The starting design is a helical minibinder of 91 residues that lies against a largely helical face of an MPN domain-containing protein from Methylococcaceae.

Target sequence: MTALTADQIATIDSAIAILGGLYKKQDLFATAPDRVKQFCQVQAAHLEHEVFGVLLLDNQHQLIESVILFRGSLAEASVYPREVVKEVLSVNAGACIFFHNHPSNLTKPSDADRRITTRLIDALALIEVRVLDHLIVTCHGAYSFAEHGLI

Starting binder sequence: PSPKERKKKRKKRREEIKKEAKKVFDYILKVLKELLEKLEAEVEDEEGKKLLAEMKELYDEIKALVEDPDNDGVEAYLKLVRFRMVLKKLQ

A model of the two together, with the target as the first chain:
């Protein structure tokens, strides 16, 4: 039974959208790893379905652009390396950070997460673009591949 | 712009975001409180009461974070997202 007021729920959803938009405007800097994690959480932690995205960085690791590449359950073939390469080249990025969310709120990477990450690292190495990290985000926290030695 | 000027601009932007976010949080906290009072009157089952207790804890945490002058509100926002996720389980 869901007799809750639609107006109050709509107001909460509006506040989440407004606050998310405000916090997306904060600068992302590589000198504060916790801020990168929180930035990725702001991008995707609220989503009810999986998305896979990329932070496109310049050679000083400053954010150029954040892009959602894929929406849906992640498998090794879900994200085409050619699409990532296109995004990287379109802004002349020198490095990137991948992120995706787990709606389950469990942060541990799946085998598919690990395989797609390796595949994309290999592809970007050919054009001399470094993958600095892959962050799995939930509203509770984030898992860093780099901190766990997977990159 | 010099490194010092860029740092000053980022600090000013962060304070502006914090001020604007505070306005939204102050409003939404009132809405959350009204919603919790309504749910407390309507929710009778033990599972629902458990979810409501979690939502009340999140409300208190959000309020404390918003009132903390050293906090920029990002964690409060993430807890608001969690509040909304728990609310969906009641729907």
């Amino acid at each position: 039974m869901t007799a809750l007021t639609a107006d109050q729920i709509a107001t909460i959803d509006s506040a989440i959208a407004i606050l998310g938009g405000l916090y997306k405007k904060q600068d992302l800097f590589a000198t504060a790893p916790d801020r990168v994690k929180q930035f990725c959480q702001v991008q995707a932690a609220h989503l009810e379905h999986e998305v896979f995205g990329v932070l496109l960085l310049d050679n000083q690791h400053q954010l150029i652009e954040s892009v959602i590449l894929f929406r849906g359950s992640l498998a090794e073939a879900s994200v085409y390396p050619r699409e990532v390469v296109k995004e990287v080249l379109s802004v002349n990025a020198g490095a990137c950070i991948f992120f995706h969310n787990h709606p389950s709120n469990l942060t541990k990477p799946s085998d598919a997460d690990r395989r797609i990450t390796t595949r994309l690292i290999d592809a970007l190495a050919l054009i001399e673009v470094r993958v600095l990290d892959h962050l799995i985000v939930t509203c509770h926290g984030a898992y860093s591949f780099a901190e766990h030695g997977l990159i | 712009p010099s490194p010092k000027e860029r740092k000053k601009k980022r600090k000013k932007r962060r304070e502006e975001i914090k001020k604007e976010a505070k306005k939204v949080f102050d409003y939404i906290l009132k809405v959350l409180k009204e919603l919790l009072e309504k749910l407390e009157a309507e929710v009778e089952d033990e599972e629902g009461k458990k979810l409501l207790a979690e939502m009340k804890e999140l409300y208190d945490e959000i309020k404390a974070l918003v009132e903390d002058p050293d906090n920029d509100g990002v964690e409060a926002y993430l807890k608001l997202v969690r509040f909304r996720m728990v609310l969906k389980k009641l729907q």

The binder's first helix runs along the target's Gln8, Thr11, Ile12, Ala15, Leu19 and Leu22 to the loop around Asp27. Its third helix covers the target's Ile16, Tyr23, Val42 and His46, and the loop leading into that helix meets the target's Tyr23 and Arg35. All structures and effects described here come from comparing predicted complexes, and none has been measured.

The first variant combines Ile17Val and Glu42Gln, both in the binder's first helix. Ile17 rests on the target's Leu22, Tyr23, Lys25 and Gln26, whereas Glu42 has no stable partner. Computationally, this binder compares favorably with the starting design. Val17 keeps Leu22 and Tyr23 and reaches the target's Leu28, while Gln42 only grazes the target's Met1. Neither substitution can be credited alone, and both are carried forward.

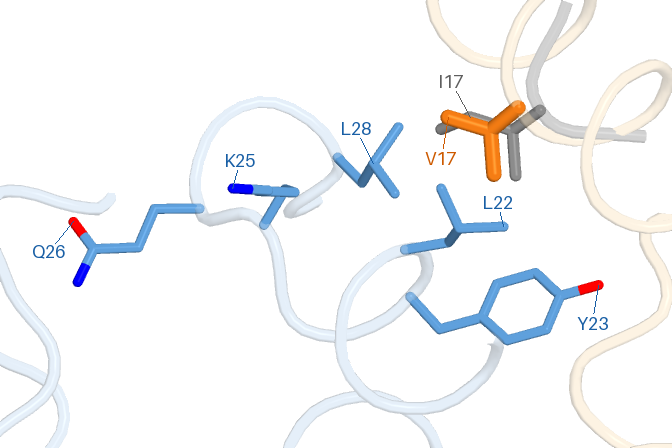
Ile17Val near target Leu22, Tyr23, Lys25, Gln26 and Leu28, with the old side chain gray, the new one orange and target residues blue. Here and below, any dashes link polar atoms that lie close in one sampled model; the discussion ignores those that don't recur across predictions.

Arg10His changes a first-helix residue that brushes the target's Asp27, Phe29 and Gln62. If it is made, the binder is predicted to bind worse than the best design so far. His10 lies against Asp27 and hydrogen-bonds to it, but a long, positively charged arginine may suit this acidic neighbor better. Arg10 stays.

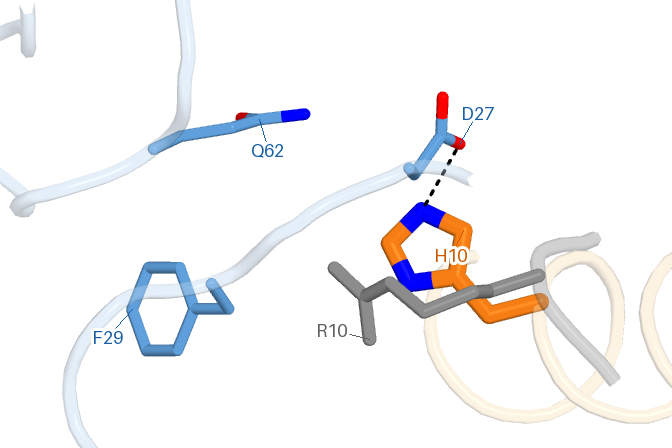
Arg10His near target Asp27, Phe29 and Gln62.

Val74Leu enlarges a residue at the start of the binder's third helix, where valine contacts the target's Tyr23 and Gln38. After this substitution, the model suggests looser binding. Leu74 extends to the target's Val42, while the binder's Val17 loses the target's Leu22 and its Val81 loses the target's His46. The larger side chain may crowd its present surroundings and unsettle packing elsewhere. Val74 is retained.

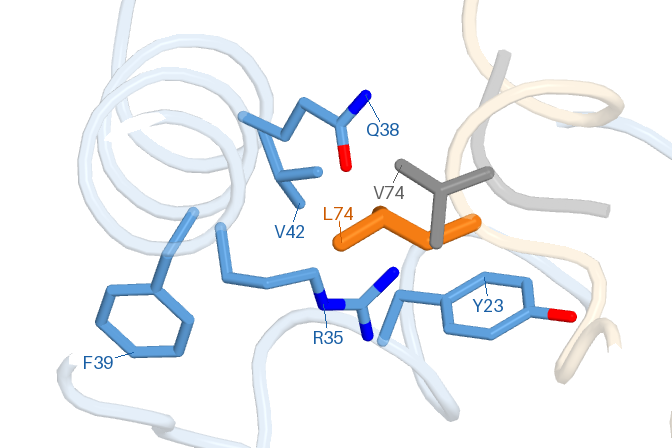
Val74Leu near target Tyr23, Arg35, Gln38, Phe39 and Val42.

The next variant pairs Val17Ile with Val74Leu. The binder's Val17 touches the target's Leu22, Tyr23 and Leu28, and its Val74 touches Tyr23 and Gln38. Given both substitutions, the variant is expected to fall short of the best design so far. Ile17 trades Leu28 for Gln26, and Leu74 adds Arg35 and Val42. Restoring isoleucine apparently does not offset the cost seen with Leu74 alone, and neither change is kept.

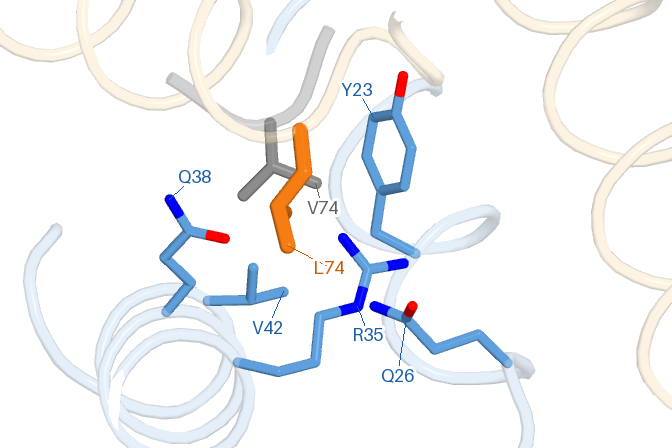
Val74Leu near target Tyr23, Gln26, Arg35, Gln38 and Val42.

Tyr77Ala removes an aromatic ring from the third helix, where it spans the target's Ile16, Leu19, Gly20, Tyr23 and Val42. In the calculations, the binder carrying Tyr77Ala binds better than the best design so far. Ala77 touches only Val42, so its own contacts do not explain the gain. The ring may have been too bulky for the helix to settle comfortably against the target. Ala77 is carried forward.

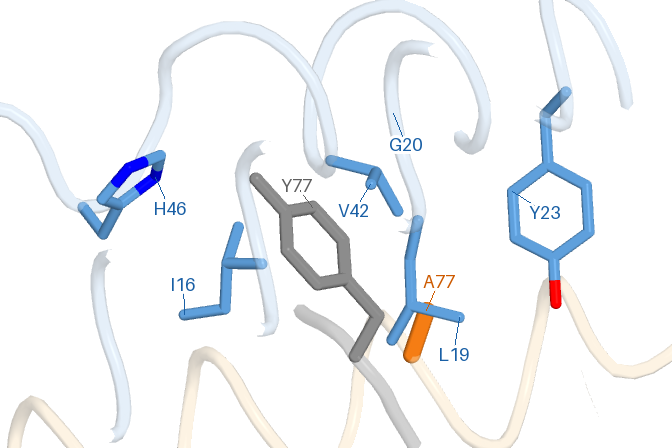
Tyr77Ala near target Ile16, Leu19, Gly20, Tyr23 and Val42.

Arg13His and Val74Arg are introduced together. The binder's Arg13, in the first helix, lies along the target's Lys25 and Gln26 and forms a salt bridge with Asp27; its Val74 still sits on Tyr23 and Gln38. With both in place, predicted binding is far worse. His13 hydrogen-bonds to the Lys25 backbone but lacks the salt bridge. Arg74 hydrogen-bonds to Gln26 but brings a positive charge close to the target's Arg35. Either the lost attraction or the new repulsion could be responsible, and the pair is dropped.

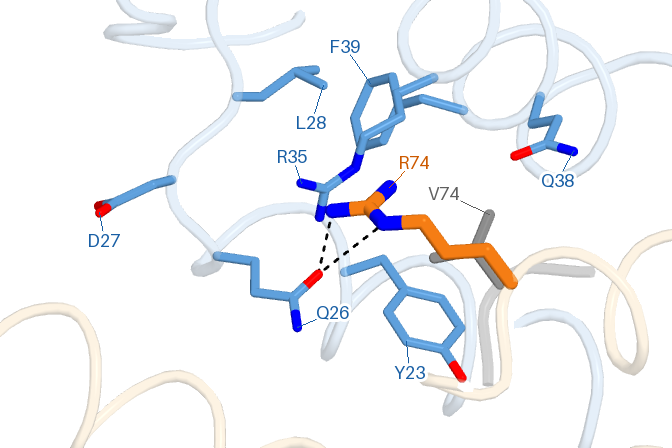
Val74Arg near target Tyr23, Gln26, Arg35, Gln38 and Phe39.

Ala77Gly and Arg84Lys both fall in the third helix. The binder's Ala77 contacts the target's Val42, while its Arg84 lies across Ile12 and Ile16 and forms salt bridges with Asp13 and Glu48. After these substitutions, the modelled binder likely binds much more loosely. Gly77 makes only faint contact. Lys84 keeps Asp13 and hydrogen-bonds to the target's His46 backbone, but gives up Glu48 and Ile16. Glycine can weaken a helix, and lysine bridges two acids less readily than arginine, so both may contribute. Neither is kept.

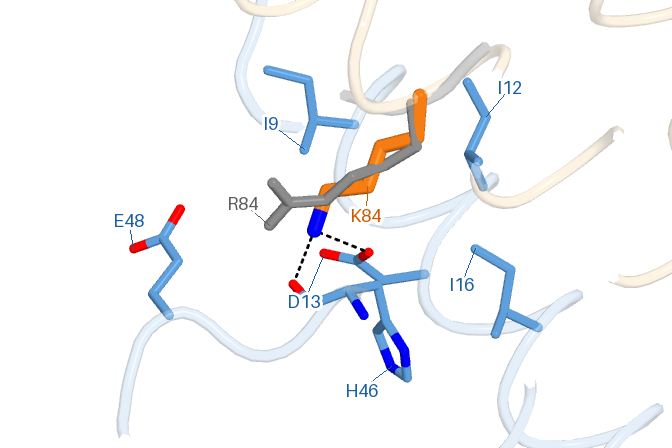
Arg84Lys near target Ile12, Asp13, Ile16, His46 and Glu48.

Arg84Met alone replaces that same arginine, salt-bridged to the target's Asp13 and Glu48, with a long, uncharged side chain. The variant is expected to fall far short of the best design so far. Met84 nestles against the target's Ile9, Ile12, Asp13, Ile16 and His46, but both salt bridges are gone. Hydrophobic contact seems a poor replacement for pairing with these acids, and Arg84 stays.

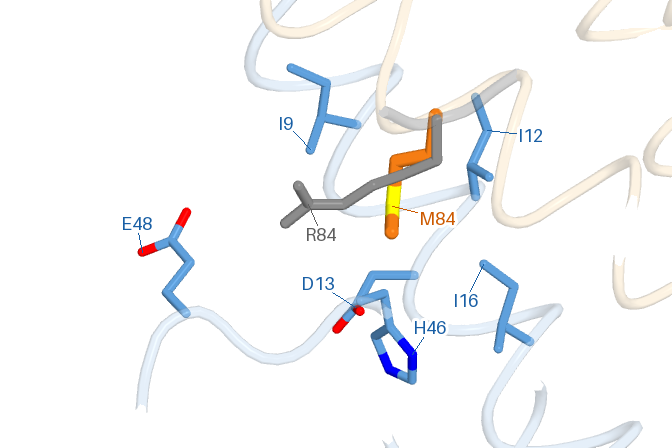
Arg84Met near target Ile9, Ile12, Asp13, Ile16, His46 and Glu48.

Gly73Leu adds a side chain in the loop before the third helix, where the binder's backbone hydrogen-bonds to the target's Tyr23. Computationally, this binder compares very unfavorably with the best design so far. The hydrogen bond survives, but leucine finds no further partner, and the binder's Leu35 and Lys38 lose the target's Leu4. The loop may need the small size or backbone freedom of glycine, which is retained.

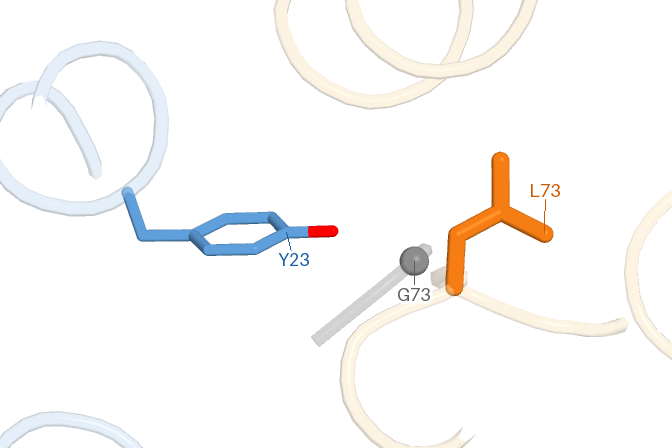
Gly73Leu near target Tyr23.

Asp72Asn neutralizes the adjacent loop residue, which forms a salt bridge with the target's Arg35. If this change is made, the binder is predicted to bind worse. Asn72 has no lasting contact, and the binder shifts on the target, with its Arg10 and Arg13 parting from the target's Asp27. The salt bridge probably helps hold the binder in register, and Asp72 remains.

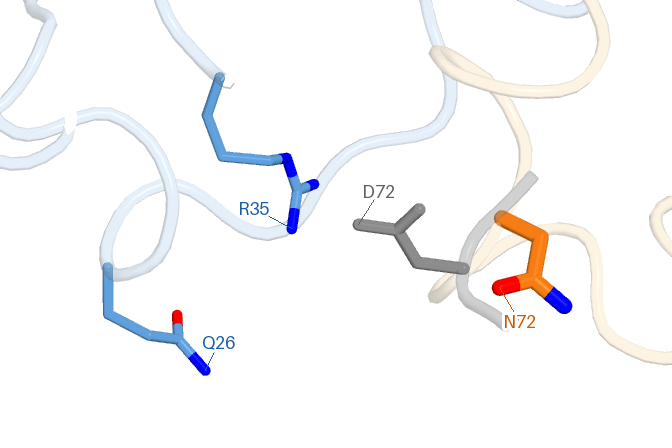
Asp72Asn near target Gln26 and Arg35.

Val17Ile is next made alone, where the binder's valine now touches the target's Leu22, Tyr23 and Gln26. After this substitution, predicted binding is much as before. Ile17 gains the target's Lys25 as the binder's Arg13 loses it, an exchange that may roughly cancel. Val17 stays.

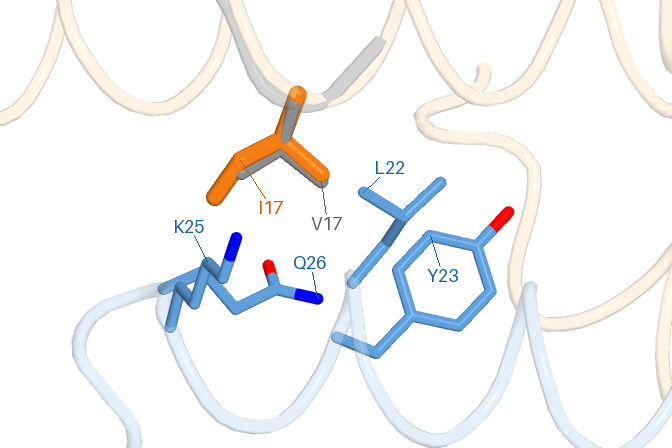
Val17Ile near target Leu22, Tyr23, Lys25 and Gln26.

Ala21Val enlarges a first-helix residue that contacts the target's Tyr23. Given this change, the variant is expected to roughly equal the best design so far. Val21 also reaches the target's Leu19 and Leu22, but the binder's Val17 loses Tyr23. The extra bulk seems to redistribute packing without improving it, so Ala21 is kept.

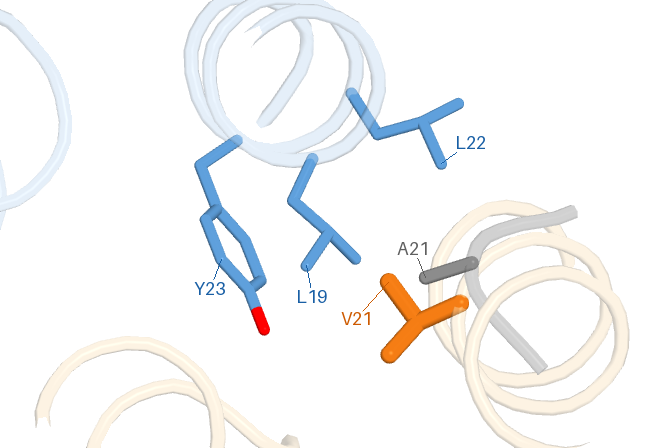
Ala21Val near target Leu19, Leu22 and Tyr23.

Val74Leu is now made in the design carrying Ala77, where the binder's Val74 contacts the target's Tyr23 and Gln38. Here the computed binding improves on the best design so far. Leu74 fits among the target's Tyr23, Arg35, Gln38 and Phe39, and the backbones of both Leu74 and the binder's Asp72 gain hydrogen bonds to Tyr23. The earlier variant with Val74Leu as its sole edit differs only in having Tyr77, about a helical turn away. Removing that ring plausibly made room for leucine. Leu74 is carried forward.

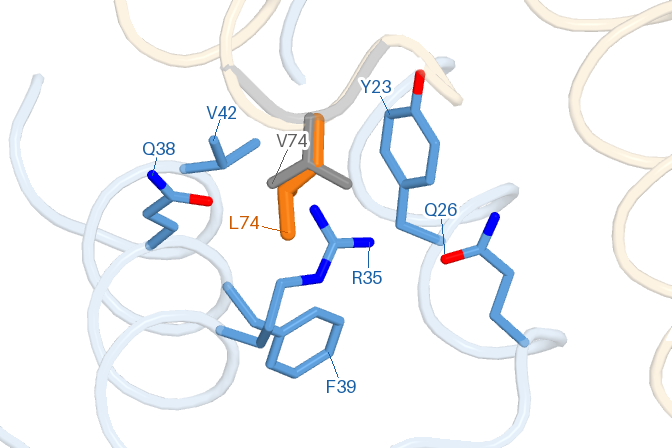
Val74Leu near target Tyr23, Arg35, Gln38, Phe39 and Val42.

Val17Ile is then made in this Leu74 background, where the binder's Val17 rests on the target's Leu22 and Tyr23. With isoleucine, the binder is predicted to bind about equally well. Ile17 adds the target's Lys25 and Gln26, and the binder's Arg13 again lets go of Lys25. The site appears to accept either branched side chain, and Val17 remains.

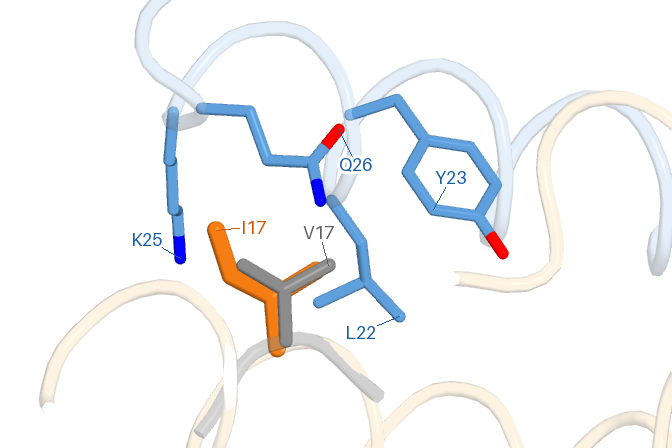
Val17Ile near target Leu22, Tyr23, Lys25 and Gln26.

Leu74His and Val81His place histidines in the third helix. The binder's Leu74 sits among the target's Tyr23, Arg35, Gln38 and Phe39, and its Val81 among Ile16, Ala45, His46 and Cys139. After these substitutions, the binder is predicted to bind far more loosely. The model cannot place it reliably, so no new contacts can be described. Polar rings may fit poorly where aliphatic side chains sat, but the two effects cannot be separated, and neither change is kept.

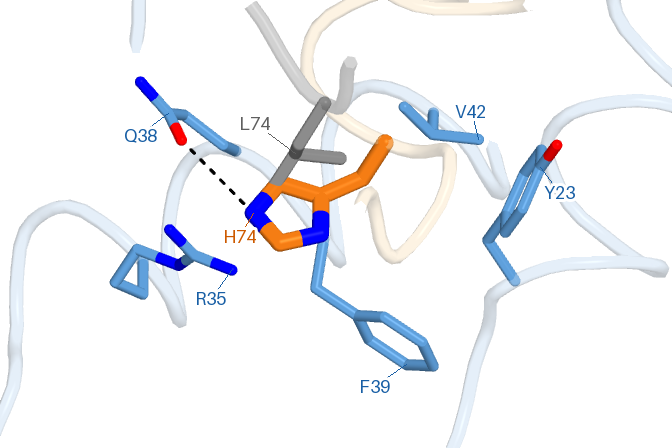
Leu74His near target Tyr23, Arg35, Gln38, Phe39 and Val42.

Val81Asn puts a small amide at the position that contacts the target's Ile16, Ala45, His46 and Cys139. Given this substitution, the variant is expected to fall well below the best design so far. Asn81 hydrogen-bonds to the target's Gln41 backbone but loses Ala45 and Cys139. The new bond probably does not repay the cost of a polar group in a mostly nonpolar site, and Val81 stays.

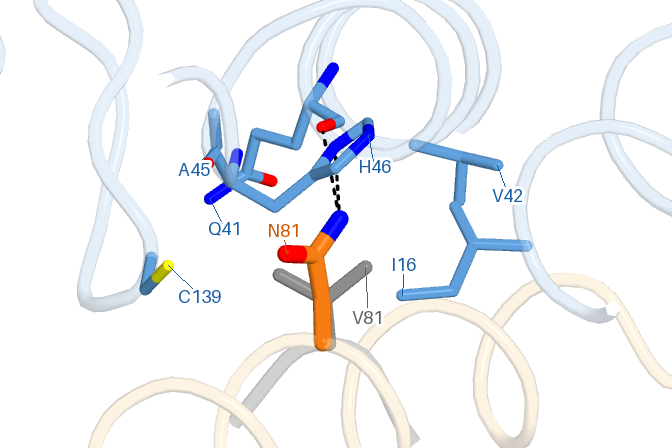
Val81Asn near target Ile16, Gln41, Ala45, His46 and Cys139.

The best design overall carries Ile17Val, Glu42Gln, Val74Leu and Tyr77Ala. It is predicted to bind far better than the starting design, and its interface is modelled with confidence.

Final binder sequence: PSPKERKKKRKKRREEVKKEAKKVFDYILKVLKELLEKLEAQVEDEEGKKLLAEMKELYDEIKALVEDPDNDGLEAALKLVRFRMVLKKLQ

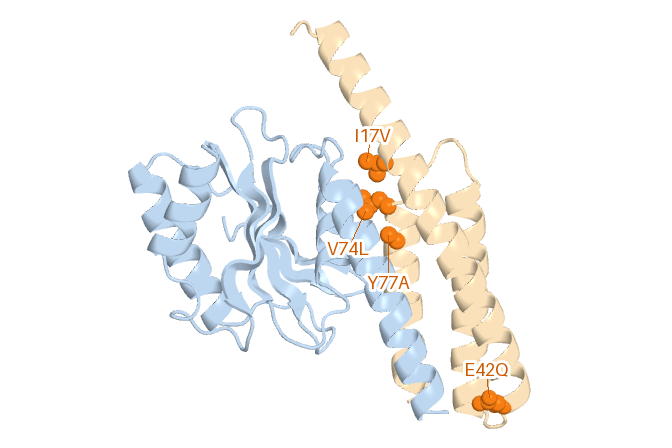
The final complex, with the target pale blue, the binder pale orange and side chains that differ from the start shown as orange spheres.

Against this target, the predictions favor a nonpolar core of well-matched size, edged by complementary charges. In the binder's first helix, Val24, Phe25, Ile28 and Leu32 cover the target's Ile12, Ala15 and Leu19, although these positions were not varied. Binder position 17 accepts valine or isoleucine, and position 21 alanine or valine. In the third helix, the predictions favor alanine over tyrosine at 77, leucine at 74 only once that room is made, and a nonpolar valine at 81.

Among charged positions, the predictions favor binder Arg84 between the target's Asp13 and Glu48, Asp72 opposite the target's Arg35, and Arg10 near the target's Asp27, with flexible Gly73 in the binder's loop. They disfavor neutralizing these charges, adding bulk at 73, placing a polar side chain at 81, and combining Leu74 with Tyr77. Losing Arg13, placing arginine or histidine at 74, and using glycine at 77 also look risky, though each was tried only alongside another substitution.